# Fitting an antibody to a glutaredoxin

A glutamate sits in a loop of our target, a glutaredoxin family protein from Oceanidesulfovibrio, where the starting antibody Fv meets it with an arginine from each chain. All structures and binding outcomes here are computed predictions, with nothing measured in an assay.

Target sequence: MTKPKLFALSTCVHCAKVKELLISLNVDFDTLYVDRLAGDERNHRMRELKGYNPEISFPTLVVGDQVVIGAKEQRIREILLGE

Starting antibody: VH: EVQLVESGGGLVQPGGSLRLSCAASGFDKDVIRINWVRQAPGKGLEWVGEIIYVFGWITTHYAESVKGRFTISRDDSKNSLYLQMNSLKTEDTAVYYCARTGIFAGGGSNPDSNFDPWGQGTTVTVSS VL: DIVMTQTPLSLSVTPGQPASISCKSSQSLQYFNVDGLLNWVLQKPGQSPQRLIYEVSNRNSGVPDRFSGSGSGTDFTLKISRVEAEDVGVYYCMQRLGPPTFGQGTKLEIK

Modelled complex:
Amino acid sequence: MTKPKLFALSTCVHCAKVKELLISLNVDFDTLYVDRLAGDERNHRMRELKGYNPEISFPTLVVGDQVVIGAKEQRIREILLGE
Amino acid sequence: EVQLVESGGGLVQPGGSLRLSCAASGFDKDVIRINWVRQAPGKGLEWVGEIIYVFGWITTHYAESVKGRFTISRDDSKNSLYLQMNSLKTEDTAVYYCARTGIFAGGGSNPDSNFDPWGQGTTVTVSS
Amino acid sequence: DIVMTQTPLSLSVTPGQPASISCKSSQSLQYFNVDGLLNWVLQKPGQSPQRLIYEVSNRNSGVPDRFSGSGSGTDFTLKISRVEAEDVGVYYCMQRLGPPTFGQGTKLEIK
Repeated sequence: MTKPKLFALSTCVHCAKVKELLISLNVDFDTLYVDRLAGDERNHRMRELKGYNPEISFPTLVVGDQVVIGAKEQRIREILLGE
Repeated sequence: EVQLVESGGGLVQPGGSLRLSCAASGFDKDVIRINWVRQAPGKGLEWVGEIIYVFGWITTHYAESVKGRFTISRDDSKNSLYLQMNSLKTEDTAVYYCARTGIFAGGGSNPDSNFDPWGQGTTVTVSS
Repeated sequence: DIVMTQTPLSLSVTPGQPASISCKSSQSLQYFNVDGLLNWVLQKPGQSPQRLIYEVSNRNSGVPDRFSGSGSGTDFTLKISRVEAEDVGVYYCMQRLGPPTFGQGTKLEIK
């Protein structure tokens, strides 16, 4: 199972909701706080985000080839729990 | 609440220049995404370009029809955005709107990632 | 550029009757498993455009439930179950997969 990656901003309420959901599901995941990055690393991560989400919006959750844009709890449960 | 007001429209000759302003209020200063959209008289909507600003990361994109002639910028000291239009052509005659696309997406009922709100528009006429 | 084609370009509808507007894209708007890169915008007479439907099927705040959106891939539909006088205006679909492009618009009038 591919480890989920959460693109987030540290002040984003919707991002916090997704993180809380992932923790409640006992899912091991990585969080990328783009607002805590600078320079080339930030530019790289923003380009990576754009590659998954043409809207360039937060939160964006990536699980392998699957993408969830926004704090869509039911969609996230479907992807992580198999429906 | 987010509000947008365009200004700076007017009459200009072909080959001339004009700068439009989009005054924005109610925005988070660290996260701004604004689109310019125009509407020629009696015609439909045409996207012109966008500026995206996220905590120091900035990018702009332009429609092919205006690339190289139009520039979108932000005044760092104000919540204002500008559309600099150079080498104007008669086909640039339109009402110009600025419209916010949010960078935050909520649950499925009200994400902030679409063209909402729109300003009232400012009219540009390019004529001899 | 992704070309968005709307049909019909004009509708004249008796109040209380349904209306349907088709929007077709020149390529699939599905990107990974995301299929919500299609919006509908309404421009009422004398007004600025305003968002109506986002992510194919979600109504913007204040939009009545007689409006519904559906579709995927290249084919999308906006339906109004019972047209009212306040619904007059021009309806545009818009894609967000690439640089935004709008359909030609569908003018809705009351008969």

Numbering runs sequentially along each chain. Antibody residues are labelled heavy or light, and all others belong to the target. Each trial is compared with the parent sequence, the best design up to that point.

Trial 1. Heavy F55 rests against target L9 and D35, while heavy S113 has no steady contact. Is heavy F55→L/heavy S113→N better, worse or a tie? Prediction: worse. Leucine keeps D35 and a backbone hydrogen bond to R42 but loses L9. Other contacts come and go, with a salt bridge to K72 among the losses. The aromatic ring may be needed to span L9 and D35.

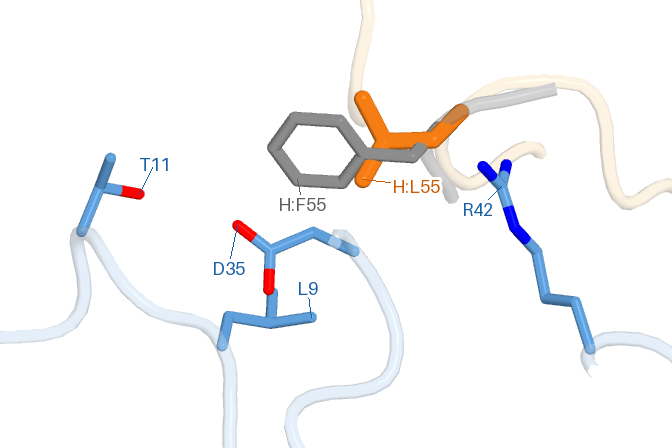
Heavy F55→L near target L9, D35 and R42, with the old side chain gray, the new one orange and target residues blue. The close-ups each come from a single predicted structure, whose polar contacts are dashed; the text goes by what most predictions agree on, which may be fewer bonds.

Trial 2. Light Y31 touches target G51, Y52 and P54, and light R96 forms a salt bridge with target E55. Does light Y31→M/light R96→Y make the antibody less effective at binding? Prediction: yes, far less effective. The variant cannot be placed on the target with confidence, so its contacts are unknown. Removing a positive partner for the glutamate is one plausible cause.

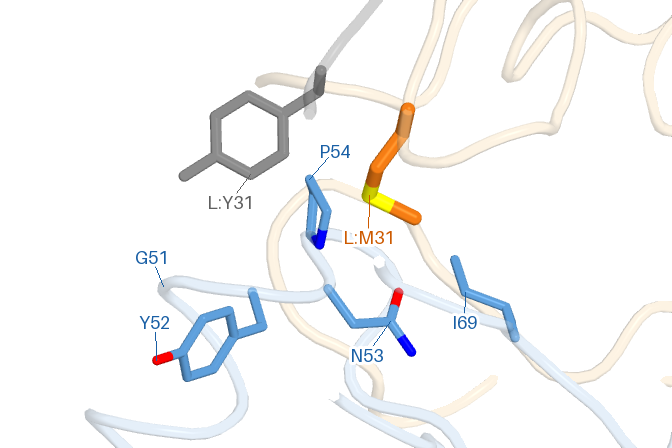
Light Y31→M, laid onto the parent's pose, near target G51, Y52 and P54.

Trial 3. Heavy G56 grazes target R42, while heavy W57 lies against R42, N43, M46 and I56. Does heavy G56→Y/heavy W57→P improve binding? Prediction: no, it makes binding far worse. Tyrosine gains a backbone hydrogen bond to R42, but proline only brushes R42 and N43. Its small ring probably leaves this helical surface uncovered, and both mutations could strain the antibody loop.

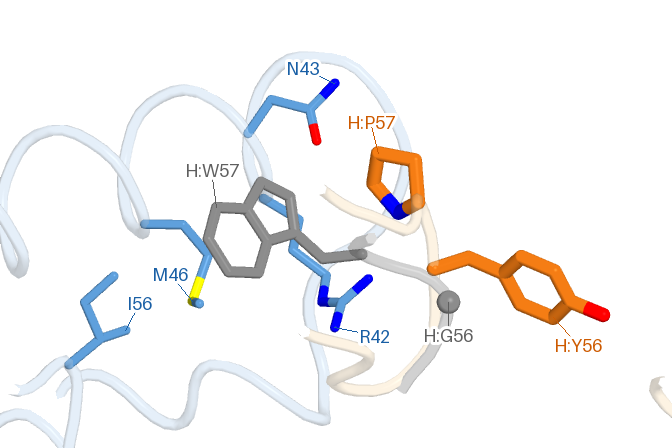
Heavy G56→Y/heavy W57→P beside target R42, N43, M46 and I56.

Trial 4. Heavy W57 covers that same helix, and heavy A105 shares a backbone hydrogen bond with target F58. Would heavy W57→Q/heavy A105→Q give a stronger or weaker binder? Prediction: much weaker. No reliable arrangement of the complex emerges. A flexible, polar glutamine is probably a poor substitute for tryptophan's broad ring, though either mutation could be responsible.

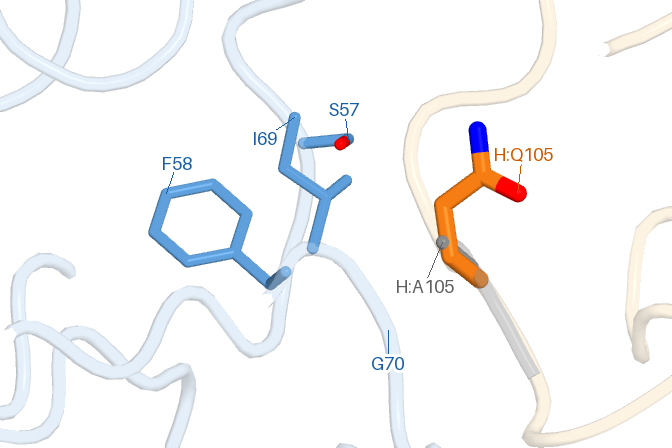
Heavy A105→Q near target S57, F58, I69 and G70.

Trial 5. Heavy R33 hydrogen-bonds to the backbone of target E55. Light N33 touches Q66 and V67 and bonds to the V67 backbone. Does heavy R33→N/light N33→S gain or lose affinity? Prediction: it loses a great deal. The new asparagine hardly reaches target E55, serine keeps only Q66, and heavy H61 loses its bond to K50. Both replacements appear too short to reach their backbone partners.

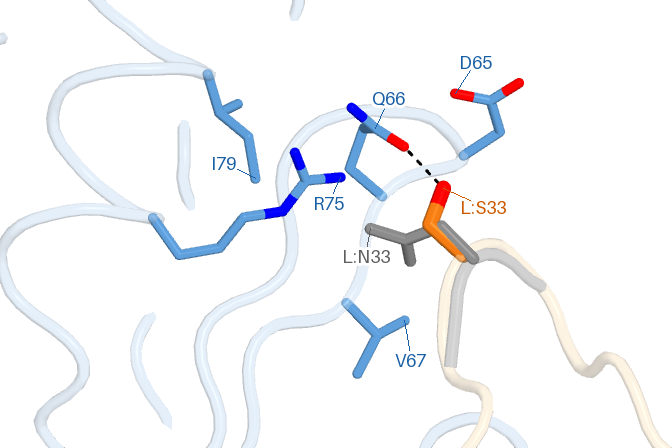
Light N33→S near target D65, Q66 and V67.

Trial 6. Heavy P111 has no steady contact, while light Y31 bonds to the target G51 backbone and leans on Y52 and P54. How does heavy P111→D/light Y31→H rate: better, worse or a tie? Prediction: better, and both mutations join the parent sequence. Histidine bonds to the backbones of both G51 and Y52 while staying against P54. Its two ring nitrogens may suit this stretch of exposed backbone. The aspartate has no steady contact here but could help indirectly.

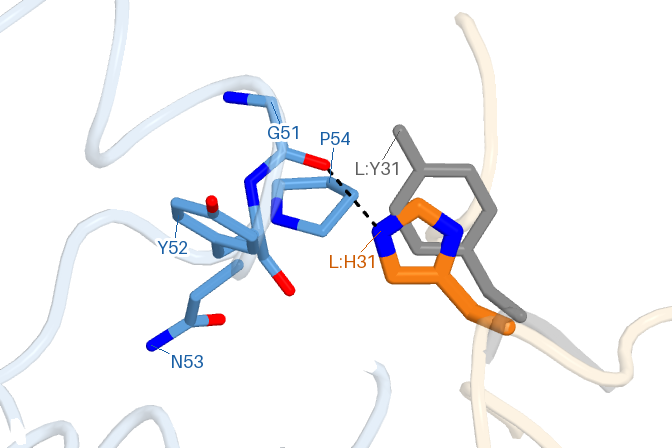
Light Y31→H beside target G51, Y52, N53 and P54.

Trial 7. Heavy W57 covers the helix around target M46, and heavy F104 nestles against L9 and C12. Does heavy W57→P/heavy F104→R make binding less effective? Prediction: yes, by a wide margin. Proline merely skims R42 and N43, and arginine skims S57 and F58. Heavy A105 also loses its backbone bond to F58. Giving up two aromatic contacts probably loosens both loops.

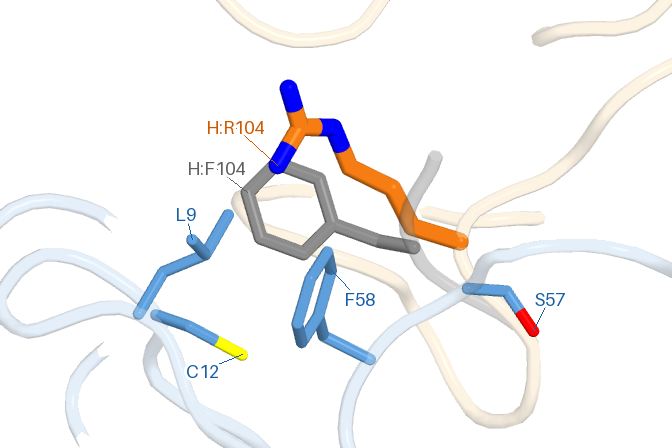
Heavy F104→R near target L9, C12, S57 and F58.

Trial 8. Heavy F104 touches target L9 and C12, while light F32 touches Y52, D65 and V67. Does heavy F104→Q/light F32→K improve binding? Prediction: no, it makes binding worse. Glutamine finds no steady partner, and lysine keeps only Y52, forming no salt bridge with D65. Both patches seem to prefer a nonpolar ring to a flexible polar side chain.

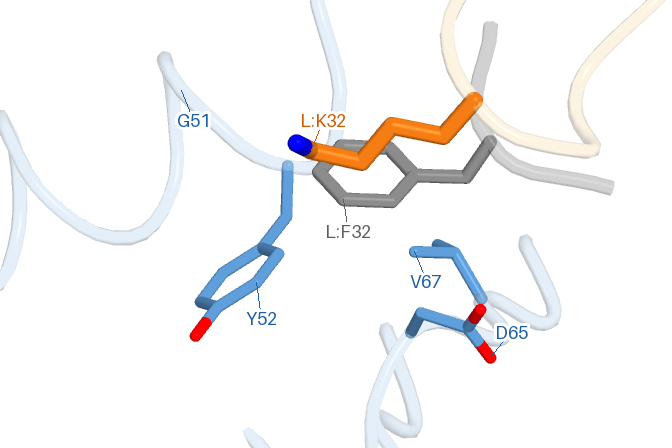
Light F32→K near target Y52, D65 and V67.

Trial 9. Heavy F104 sits on target L9 and C12, while light V34 now only grazes V67 and I69. Would heavy F104→S/light V34→G bind more strongly or more weakly? Prediction: far more weakly. Serine bonds to the F58 backbone, glycine has no steady contact, and light H31 loses its bond to G51. Light D35 gains a salt bridge with K72, but the new polar contacts apparently cannot repay the lost packing.

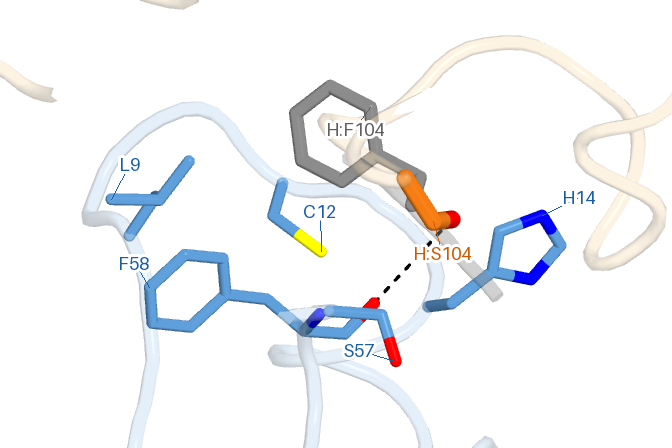
Heavy F104→S near target L9, C12 and F58.

Trial 10. Heavy V31 just reaches target L9, and light N33 touches Q66 and bonds to the V67 backbone. Does heavy V31→L/light N33→T gain or lose affinity? Prediction: it gains affinity, and both mutations are carried forward. Leucine settles against L9, plausibly because its extra carbon closes a nonpolar gap. Threonine preserves both of the asparagine's contacts, and neighboring light V34 returns to V67 and I69. Either mutation could supply the gain.

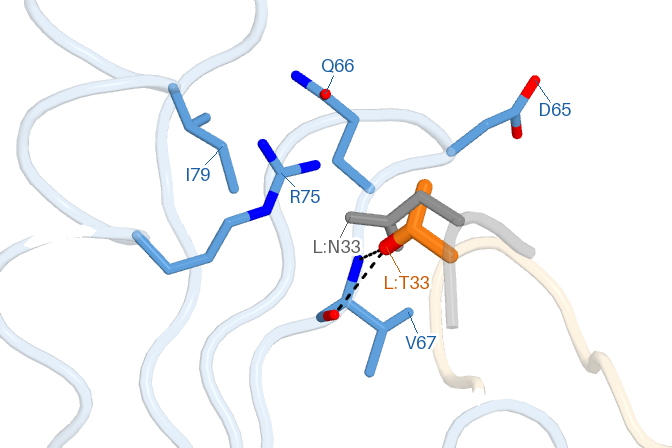
Light N33→T near target D65, Q66 and V67.

Trial 11. Heavy W57 spans target R42, N43, M46 and I56, while heavy S109 has no steady partner. Does heavy W57→M/heavy S109→N leave a less effective binder? Prediction: yes, far less effective. Methionine holds only M46, and asparagine brushes H14. Heavy L31 also slips off L9. Hydrophobic character alone seems insufficient to replace the tryptophan's flat surface.

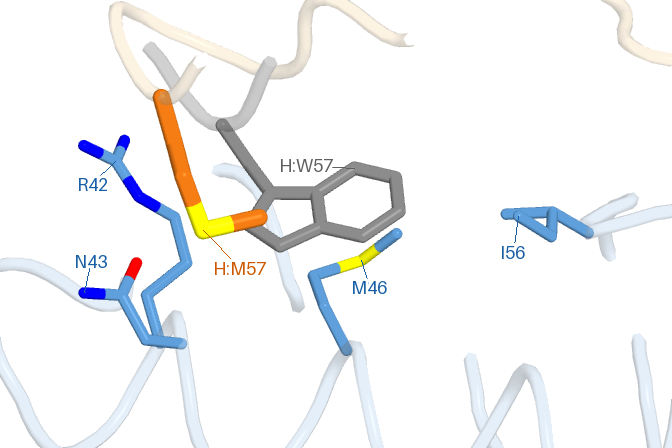
Heavy W57→M beside target R42, N43, M46 and I56.

Trial 12. Heavy R33 now holds target E55 through packing, a backbone hydrogen bond and a salt bridge, while heavy W57 covers the helix. Does heavy R33→K/heavy W57→I improve binding? Prediction: no, binding is far worse. Lysine retains only the backbone bond, and isoleucine only R42. Keeping charge and greasiness apparently fails to make up for the changes in shape.

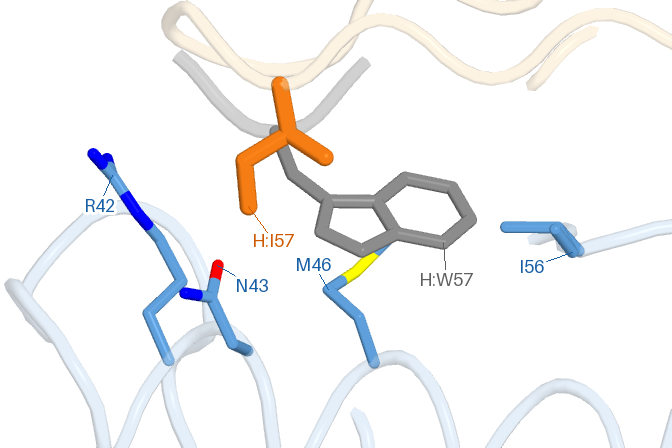
Heavy W57→I beside target R42, N43, M46 and I56.

Trial 13. Heavy W57 bridges the helix and target I56, while heavy A105 bonds to the F58 backbone and touches I69. Would heavy W57→F/heavy A105→Y be a stronger or weaker binder? Prediction: weaker. Phenylalanine keeps N43 and M46, and tyrosine makes only glancing contacts. The backbone pairing with F58 passes from heavy I103 and heavy A105 to heavy G106, suggesting that the bulky tyrosine displaces the loop.

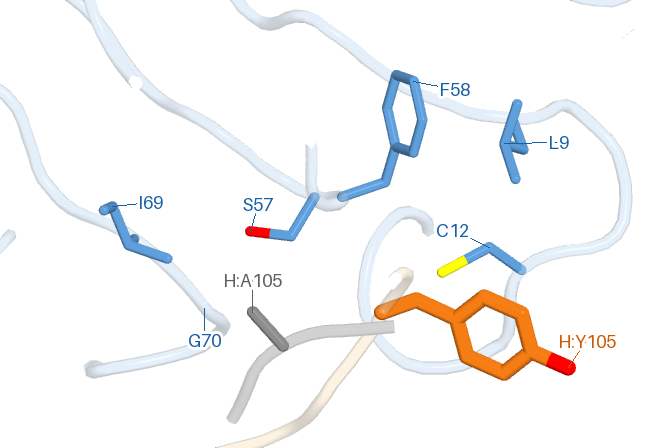
Heavy A105→Y near target L9, C12, F58 and I69.

Trial 14. Heavy A105 meets target F58 and I69, and light F32 meets Y52, D65 and V67. Is affinity gained or lost with heavy A105→M/light F32→M? Prediction: lost. Heavy M105 settles on L9 and C12, heavy F104 loses L9, and the F58 pairing again shifts to heavy G106. Light M32 gives up V67. The repeated shift suggests that alanine's small size keeps the heavy loop aligned.

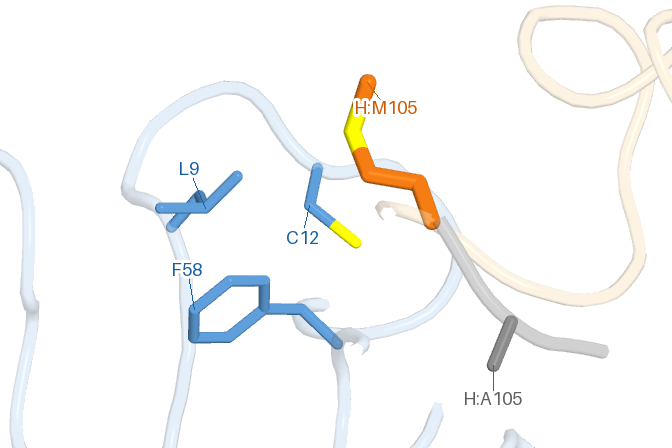
Heavy A105→M near target L9, C12 and F58, with the parent laid onto the new pose.

Trial 15. Heavy I103 presses against target F58 and pairs with its backbone, while light V34 touches V67 and I69. Is heavy I103→L/light V34→G better, worse or a tie? Prediction: far worse. Leucine keeps the backbone bond but loses the F58 packing. Glycine has no steady contact, and light H31 releases G51 and P54. Despite new contacts elsewhere, a more flexible light loop may compound a poorer fit at F58.

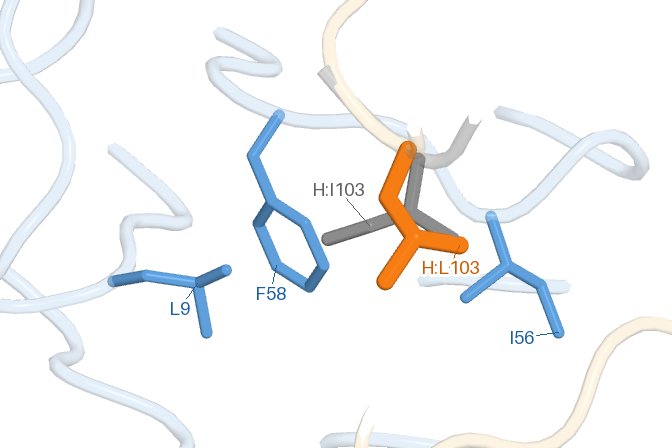
Heavy I103→L near target L9, I56 and F58.

Trial 16. Heavy I103 lies against target F58, and light R96 pairs its charge with target E55. Does heavy I103→L/light R96→N make the antibody less effective? Prediction: yes, much less. Leucine keeps the backbone bond but leans on I56 instead of F58, and asparagine scarcely reaches target E55. The missing salt bridge is a likely cost, although leucine's different branching may also matter.

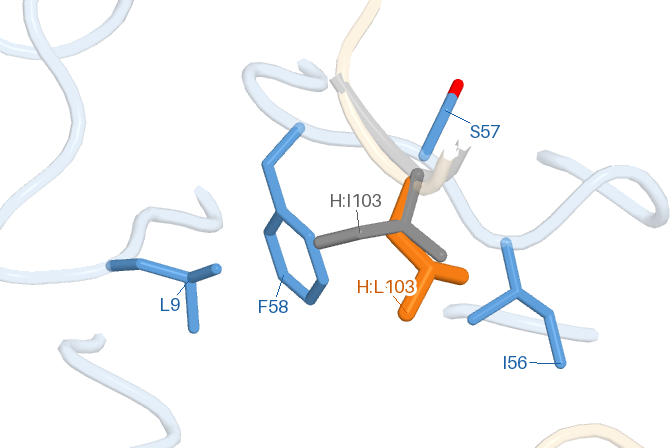
Heavy I103→L near target L9, I56, S57 and F58.

Trial 17. Heavy T101 has no steady contact, and light L37 rests on target P54 and E55. Does heavy T101→R/light L37→Y improve binding? Prediction: yes, and both mutations enter the parent sequence. Arginine forms a salt bridge with target E55, while tyrosine hydrogen-bonds to N53 and touches I69. Heavy R33 adds a bond to the I56 backbone, and light L97 picks up P54. Both longer side chains seem to reach partners their predecessors miss, though their contributions cannot be separated.

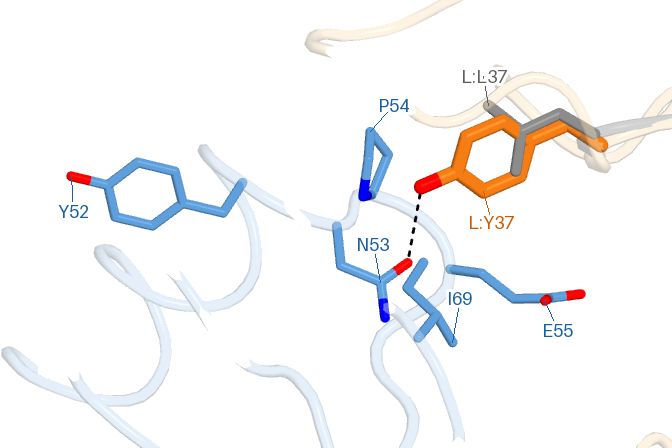
Light L37→Y near target N53, P54, E55 and I69.

Trial 18. Heavy G106 and heavy G107 lightly brush target H14 and A71, with the former also grazing G70. Does heavy G106→S/heavy G107→H gain or lose affinity? Prediction: neither; affinity is about the same, and the parent sequence stays unchanged. Serine skims H14, and histidine has no steady contact. This part of the loop probably has room to spare.

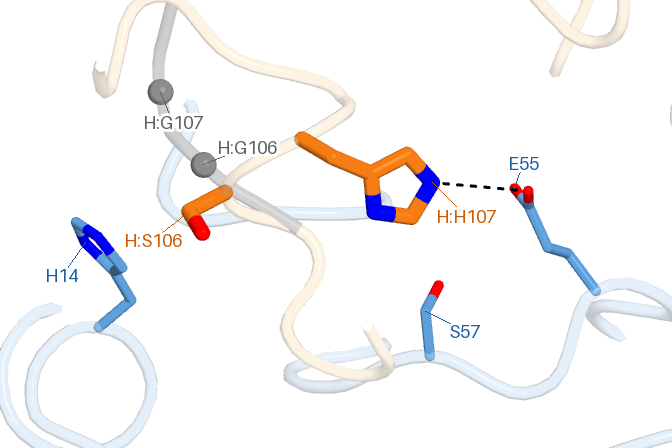
Heavy G106→S/heavy G107→H near target H14, E55 and S57, with the parent laid onto the new pose.

The best design comes from trial 17 and carries heavy V31→L/heavy T101→R/heavy P111→D/light Y31→H/light N33→T/light L37→Y. It is predicted to bind far better than the starting antibody, with a confidently modelled interface.

Final antibody: VH: EVQLVESGGGLVQPGGSLRLSCAASGFDKDLIRINWVRQAPGKGLEWVGEIIYVFGWITTHYAESVKGRFTISRDDSKNSLYLQMNSLKTEDTAVYYCARRGIFAGGGSNDDSNFDPWGQGTTVTVSS VL: DIVMTQTPLSLSVTPGQPASISCKSSQSLQHFTVDGYLNWVLQKPGQSPQRLIYEVSNRNSGVPDRFSGSGSGTDFTLKISRVEAEDVGVYYCMQRLGPPTFGQGTKLEIK

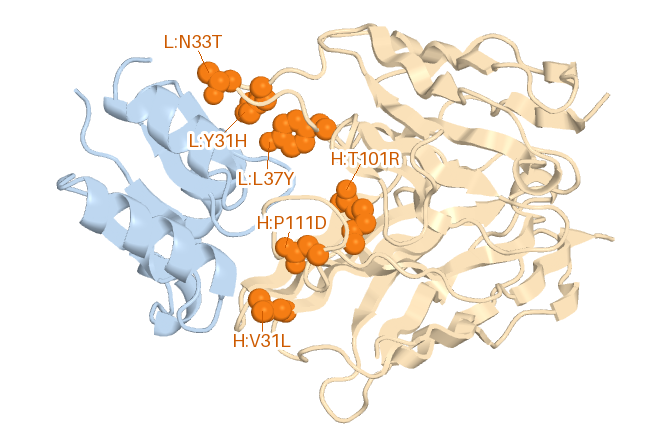
The whole final complex, with the target pale blue, the antibody pale orange and side chains that differ from the start as orange spheres.

So what does this target want? Every trial changes two residues, so preferences at single positions are inferences. Around target E55, the predictions favor arginines: heavy R101 and light R96 supply salt bridges, while heavy R33 bonds to the backbone. They also favor aromatic rings on the nearby packing surfaces, with heavy W57 across R42, N43, M46 and I56, heavy F55 on L9 and D35, heavy F104 on L9 and C12, and light F32 on Y52, D65 and V67.

At target F58, the favored backbone pairing uses branched heavy I103 and small heavy A105. Nonpolar heavy L31 covers L9, and light V34 covers V67 and I69. Side chains that both pack and hydrogen-bond suit the surrounding surface: light H31 at G51 and P54, light T33 at Q66 and V67, light Y37 at N53 and I69, and, in the final complex, heavy D111 at H14.

The predictions argue most consistently against replacing heavy W57. They also disfavor removing the contacting phenylalanines, swapping out the arginines around target E55, enlarging heavy A105, changing heavy I103 to leucine, or trimming light V34 to glycine.